Side-chain swaps in a nanobody against a CENP-V/GFA domain

The target was a CENP-V/GFA domain-containing protein from the fungal group Leotiomyceta, possibly one domain of a longer chain. Its site combined largely nonpolar strand residues with neighbouring loops and the end of the chain.

Target sequence: MLGSGNHVCGNVSFVFSGEPAMTALCHCMDCQKWSGSAFSSNVAVPTAQFSVTKGLPRNPETGPELEFLAKNIVFSFVVPEGMPGITQIKTGSLQETNIPIAAEIFVTRRREYVSPVAGAIQASEML

Starting nanobody: DVQLQASGGGSVQAGGSLRLSCVASQNVSKMLALGWYRQVPGSQRERVALILNKHEFYAGSVEGRFTISRDNAKNSIYLQMNNLKPEDSAVYYCRAVYPRSYWGQGTQVTVSS

Numbering ran sequentially along each chain, without an antibody scheme. All structures and binding effects came from computation, not experiment. Each design was made from, and compared with, the best so far, called the reference. Every swap was in the binder, mostly in its binding loops, CDR1 to CDR3.

The first design was Leu52→Phe in CDR2, where the leucine lay against the target's Ala21 and Met22. The predicted effect on affinity was detrimental. No reliable bound arrangement emerged, perhaps because a rigid ring fitted poorly in a space suited to leucine.

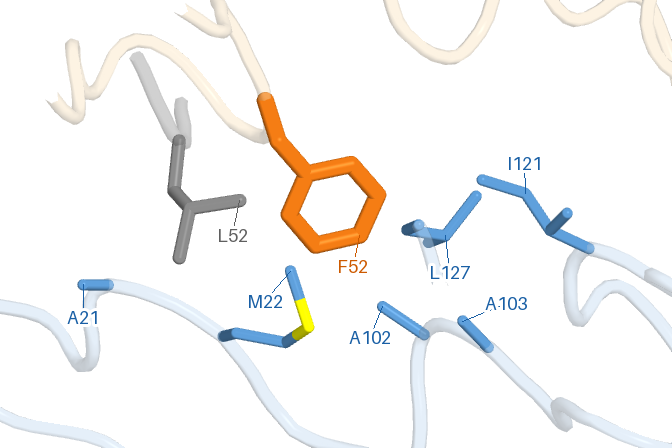
Leu52→Phe near the target's Ala21 and Met22, with the old side chain gray, the new one orange and target residues blue. Throughout, dashed lines are the polar contacts of just the one model drawn; some don't hold up in repeat predictions, and the text doesn't count them.

The next design paired Glu56→Pro in CDR2 with Val97→Ala in CDR3. The glutamate had no lasting partner, while the valine touched the target's Leu127. As a result of these swaps, predicted affinity was lost. The complex could not be placed with confidence. Proline might have strained the loop, or alanine left a gap.

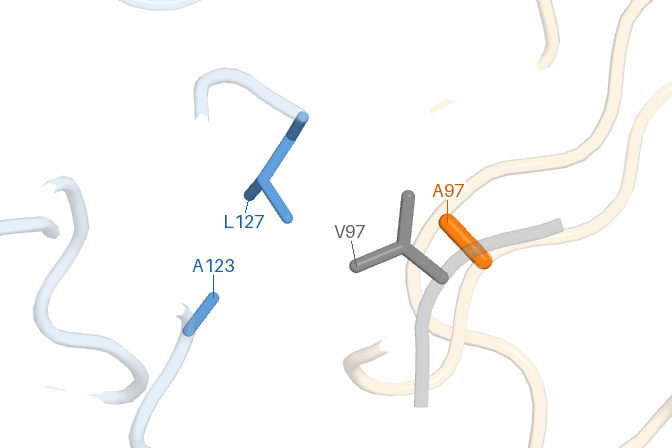
Val97→Ala beside the target's Ala123 and Leu127.

Phe57→Tyr and Tyr58→Glu in CDR2 then came with Arg95→Leu and Arg100→Ser in CDR3. Phe57 rested on the target's Ala21, Pro46, Gly85 and Ile86, and Arg95 formed a salt bridge to its Glu125 and hydrogen bonds to its Met126 and Leu127 backbone. Tyr58 grazed target residues 82 to 84, and Arg100 grazed Ser124. The modelled complex bound less tightly than the reference. Its geometry was uncertain, and although leucine could not have replaced arginine's polar bonds, no single swap could be blamed.

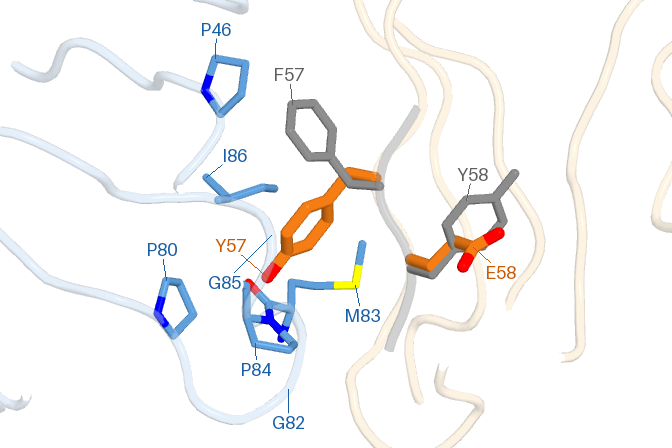
Phe57→Tyr and Tyr58→Glu, overlaid on the reference pose near the target's Pro46, Met83 and Ile86.

Leu52→Met returned to the leucine facing the target's Ala21 and Met22. By the model's reckoning, this variant was a weaker binder than the reference. It had no dependable pose. Since methionine is also nonpolar and similar in size, leucine's branched shape probably mattered.

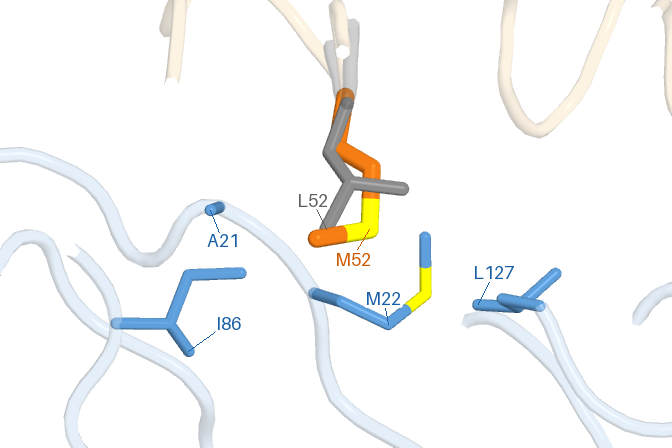
Leu52→Met near the target's Ala21, Met22 and Leu127.

Leu50→Phe altered a CDR2 residue in light contact with the target's Met83 and Ile86. Once it was introduced, the nanobody became a weaker binder in the prediction. No convincing complex formed, so light contact may not have meant room for a ring.

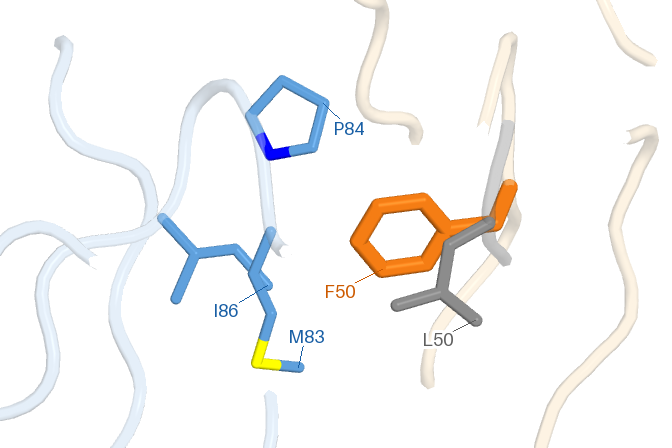
Leu50→Phe beside the target's Met83, Pro84 and Ile86.

Asn53→Tyr replaced a small polar CDR2 side chain lying on the target's Ala21. The swap weakened predicted binding. The binder's placement became uncertain, possibly because tyrosine was too large to sit so close to the target.

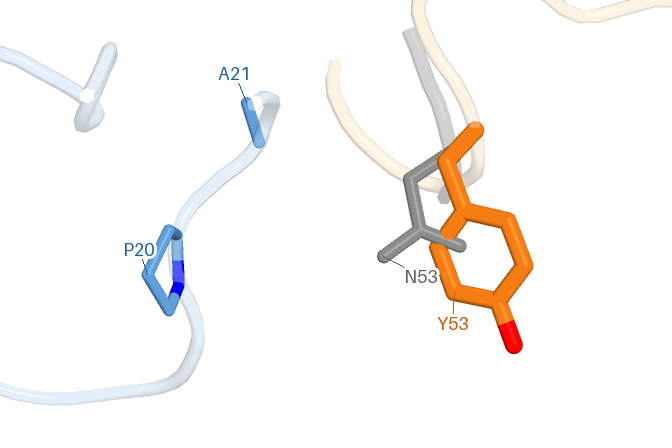
Asn53→Tyr, overlaid on the reference pose by the target's Pro20 and Ala21.

Ser101→Ala removed a CDR3 hydroxyl that hydrogen-bonded to the target's Glu125. The computed effect on affinity was beneficial, and this design became the reference. Alanine only brushed Glu125, so the contacts did not explain the gain. An exposed hydrogen bond can be worth little, since water offers the same.

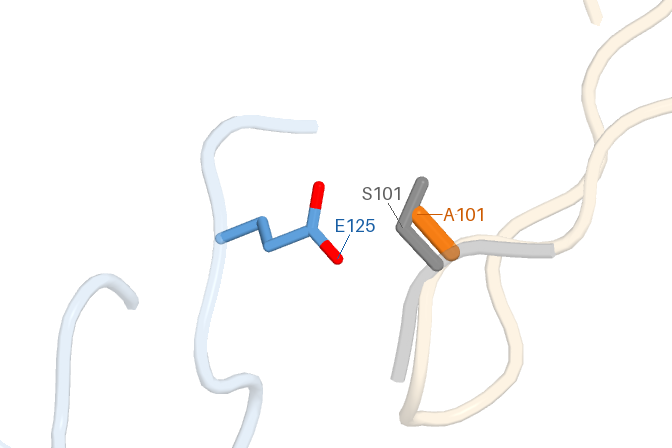
Ser101→Ala next to the target's Glu125.

Tyr58→Phe and Ala101→Tyr changed residues that skimmed the target, the former at Met83 and Pro84, the latter at Glu125. With this pair, predicted affinity was lost. Phe58 stayed peripheral, while Tyr101 lay against the target's Ala123, Glu125 and Met126 and bonded to the backbone there. Binder Leu52 gained contact with target Met22, but binder Ala33 left target Leu127. The added contacts may have come at the cost of fit elsewhere.

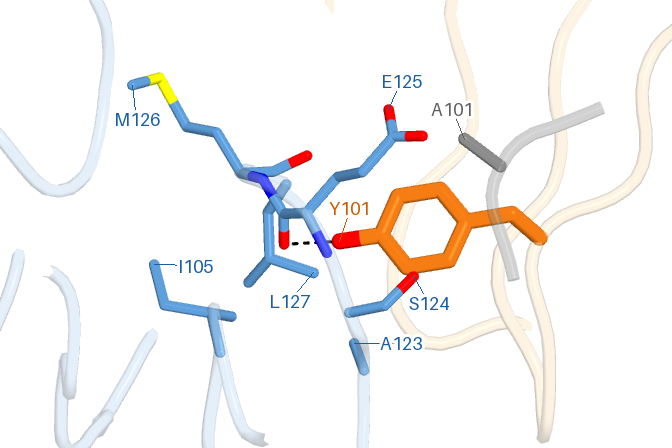
Ala101→Tyr among the target's Ala123, Glu125, Met126 and Leu127.

Ala59→Ile enlarged a CDR2 residue at the fringe of the target's Gly82 and Met83. The complex was predicted to bind less tightly than the reference. Isoleucine merely grazed Met83, so its extra bulk apparently found nothing to fill.

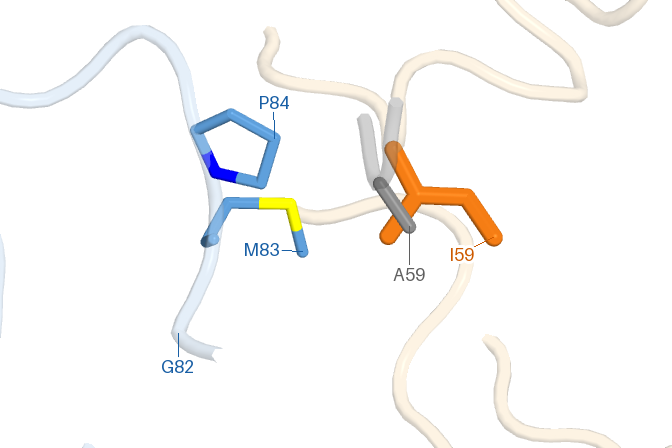
Ala59→Ile by the target's Gly82, Met83 and Pro84.

His55→Tyr exchanged the CDR2 ring resting on the target's Ala21 and Pro46. The model rated this variant a stronger binder, and it became the reference. Tyrosine kept those contacts, reached the target's Glu19 and hydrogen-bonded to its backbone, while binder Asn53 gained a bond to the backbone of target Pro20. The longer, hydroxyl-tipped side chain probably helped anchor CDR2 to this loop.

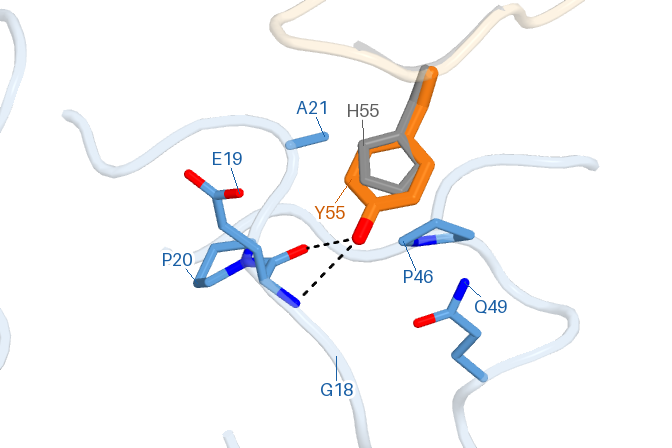
His55→Tyr with the target's Glu19, Pro20, Ala21 and Pro46.

Phe57→Tyr was then tried alone, at a ring surrounded by the target's Ala21, Pro46, Met83, Gly85 and Ile86. With it, the nanobody became a far weaker binder in the model. No trustworthy pose remained. The added hydroxyl probably met a snug, nonpolar hollow with neither room nor a partner for it.

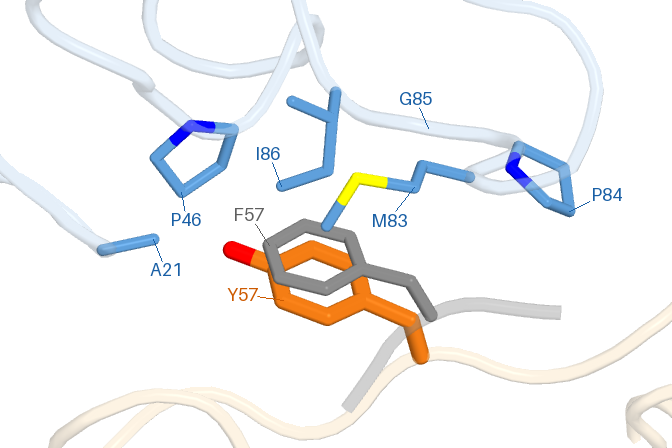
Phe57→Tyr amid the target's Ala21, Pro46, Met83 and Ile86.

Val97→Glu put a charge where valine touched the target's Leu127. It greatly weakened predicted binding. The model found no settled arrangement, plausibly because burying a carboxylate against leucine is costly, especially with the target's acidic Glu125 nearby.

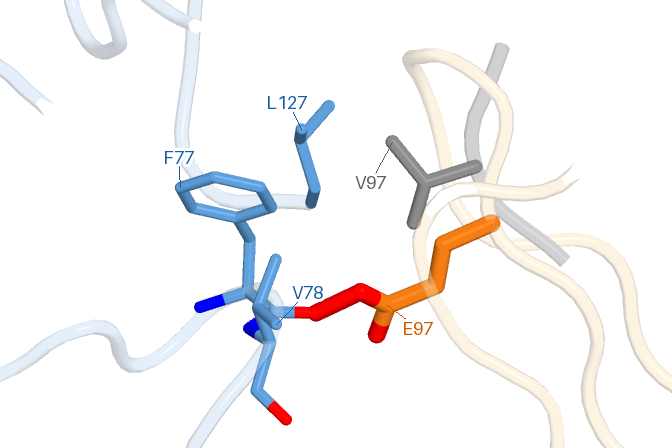
Val97→Glu near the target's Phe77, Val78 and Leu127.

Val97→Leu lengthened the same side chain facing the target's Leu127. Essentially no effect on affinity was expected, and the reference stayed. Leucine also reached the target's Ala123, while binder Leu32 picked up target Met22 and Ala103, and binder Leu52 picked up Leu127. The position seemed to accept either branched nonpolar residue, with no clear reward for extra contact.

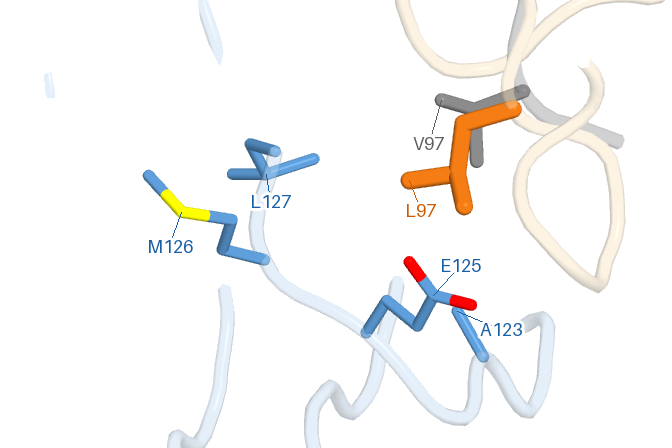
Val97→Leu beside the target's Ala123 and Leu127.

Asn53→Val removed an amide from a residue that now hydrogen-bonded to the target's Glu19 and Pro20 backbone and lay on Ala21. As a result, much predicted affinity was lost. Valine only skimmed the target's Ala21 and Met22, and binder Tyr55 stopped packing against Glu19. The position evidently needed hydrogen bonding as well as compactness.

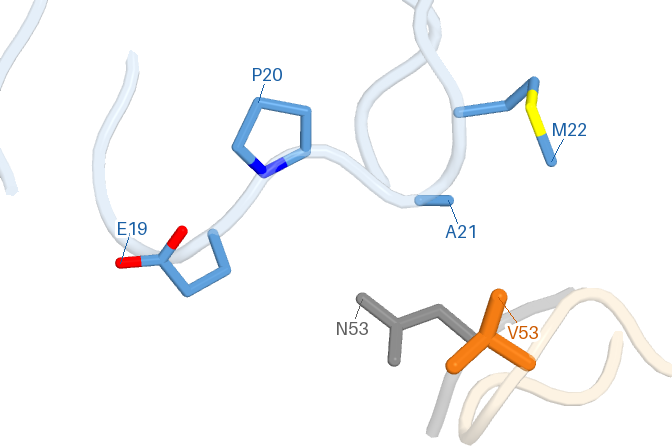
Asn53→Val along the target's Glu19, Pro20, Ala21 and Met22.

Leu52→Lys, Asn53→Gly, Pro99→Ile and Ala101→Tyr came together. In CDR2, Leu52 touched the target's Ala21 and Asn53 held its Glu19 and Pro20. In CDR3, Pro99 brushed target residues 121 to 123 and Ala101 lay on Glu125. The modelled complex bound far less tightly than the reference. It lacked a credible pose. Losing the asparagine's bonds was a plausible cause, but the swaps could not be separated.

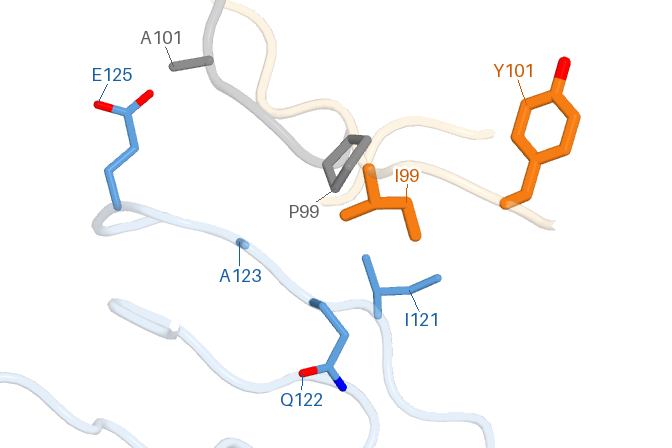
Ala101→Tyr and Pro99→Ile, overlaid on the reference pose near the target's Ile121, Ala123 and Glu125.

Another design combined Ala33→Ser in CDR1 with Glu56→Asp, Val97→Leu and Tyr98→His. Ala33 and Val97 touched the target's Leu127, Tyr98 grazed its Ile121, and Glu56 had no regular partner. By the model's reckoning this was a stronger binder, and all four swaps entered the reference. Ser33 and Leu97 stayed on Leu127, while Asp56 and His98 made no persistent contact. Binder Leu32 and Leu52 gained the same contacts as with Val97→Leu alone. Because that swap had been neutral, the gain presumably involved the others, though the contacts did not show how.

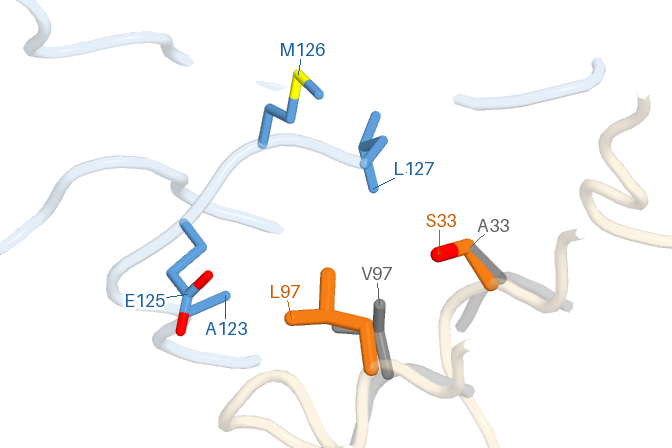
Val97→Leu and Ala33→Ser near the target's Ala123 and Leu127.

Asn53→Trp and Lys54→Asn changed neighbours in CDR2. Asn53 bonded to the target's Glu19 and Pro20, and Lys54 formed a salt bridge with Glu19. Once both were introduced, the nanobody became a much weaker predicted binder. Tryptophan bonded to the backbone of the target's Ala21 and leaned on Met22 and Ile121, Asn54 found no steady partner, and binder Leu52 lost Ala21. The new packing apparently could not repay the lost polar hold on Glu19.

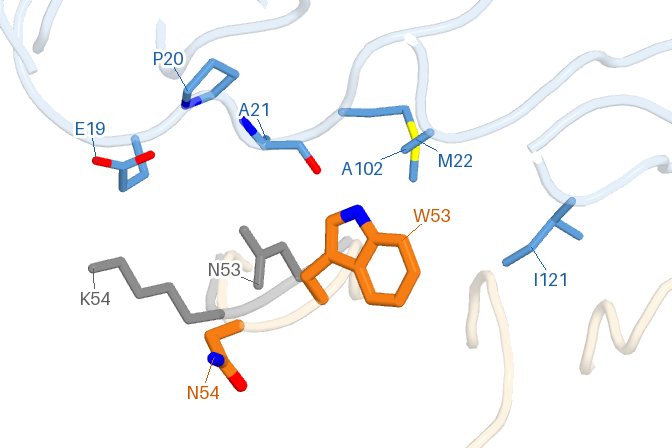
Asn53→Trp and Lys54→Asn near the target's Glu19, Ala21, Met22 and Ile121.

Tyr58→Leu was paired with Pro99→Thr. The tyrosine lightly touched target residues 82 to 84, and the proline rested on the target's Ala123. The pair strengthened predicted binding and was carried into the reference. Leu58 remained peripheral, whereas the Thr99 backbone hydrogen-bonded to the target's Ser124. Binder Leu52 gained target Met22 and binder His98 gained Ile121, while Ser33 and Leu52 left Leu127. Proline lacks a backbone NH, so replacing it may have enabled the new bonding, although neither swap was tried alone.

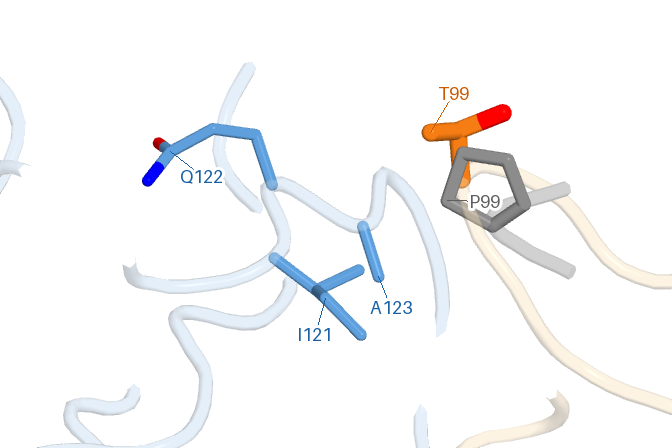
Pro99→Thr beside the target's Ile121, Gln122 and Ala123.

Leu52→Arg placed a long, charged side chain where leucine met the target's Ala21 and Met22. The predicted effect on affinity was detrimental. Arginine kept Ala21 and reached the target's Leu127, bonding to its backbone, but gave up Met22. Binder Asn53 also lost its bond to target Glu19, and binder Leu97 left Ala123. As with the other replacements here, leucine's compact nonpolar shape seemed hard to match.

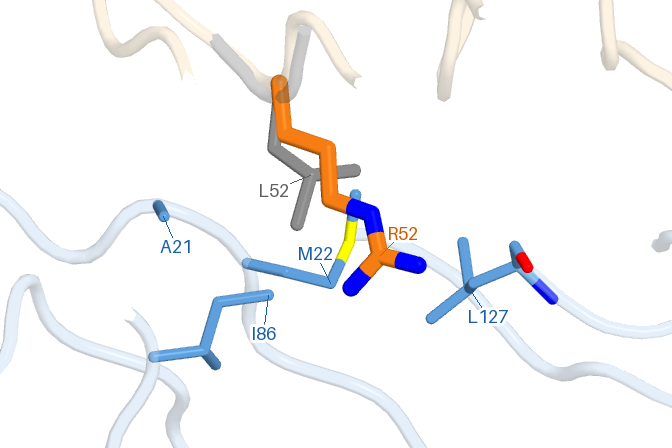
Leu52→Arg among the target's Ala21, Met22, Ile86 and Leu127.

The best design overall was therefore the one completed by Tyr58→Leu and Pro99→Thr, which also carried Ala33→Ser, His55→Tyr, Glu56→Asp, Val97→Leu, Tyr98→His and Ser101→Ala. It was predicted to bind far better than the starting nanobody, with a confidently modelled interface.

Final nanobody: DVQLQASGGGSVQAGGSLRLSCVASQNVSKMLSLGWYRQVPGSQRERVALILNKYDFLAGSVEGRFTISRDNAKNSIYLQMNNLKPEDSAVYYCRALHTRAYWGQGTQVTVSS

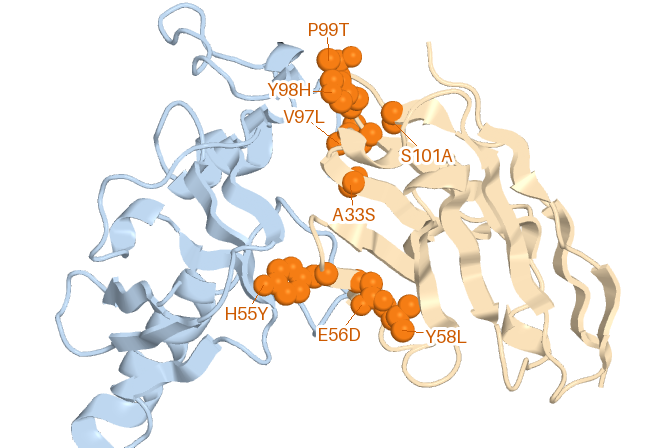
The whole final complex, with the target pale blue, the binder pale orange and side chains that differ from the start as orange spheres.

The predictions favored a closely fitted nonpolar centre, with binder Leu52 on the target's Ala21 and Met22, and Phe57 against its Pro46, Gly85 and Ile86. Beside it, they favored a polar grip on the target's Glu19 and Pro20 from a small amide at binder position 53 and tyrosine at 55, accompanied by the Lys54 salt bridge.

At the target's chain end, they favored valine or leucine at binder position 97 against Leu127 and alanine at 101. The best design also had the Thr99 backbone bonded to target Ser124, Leu32 packed on target Ala103, Ile121 and Leu127, and Arg47 and Arg95 bonded to the target's terminal backbone, though none of these was tested singly.

The predictions disfavored extra bulk at binder positions 50 and 59, every replacement tried at 52 and 53, a hydroxyl on the ring at 57 and a negative charge at 97. Added contacts alone were a poor guide, especially when they displaced existing ones.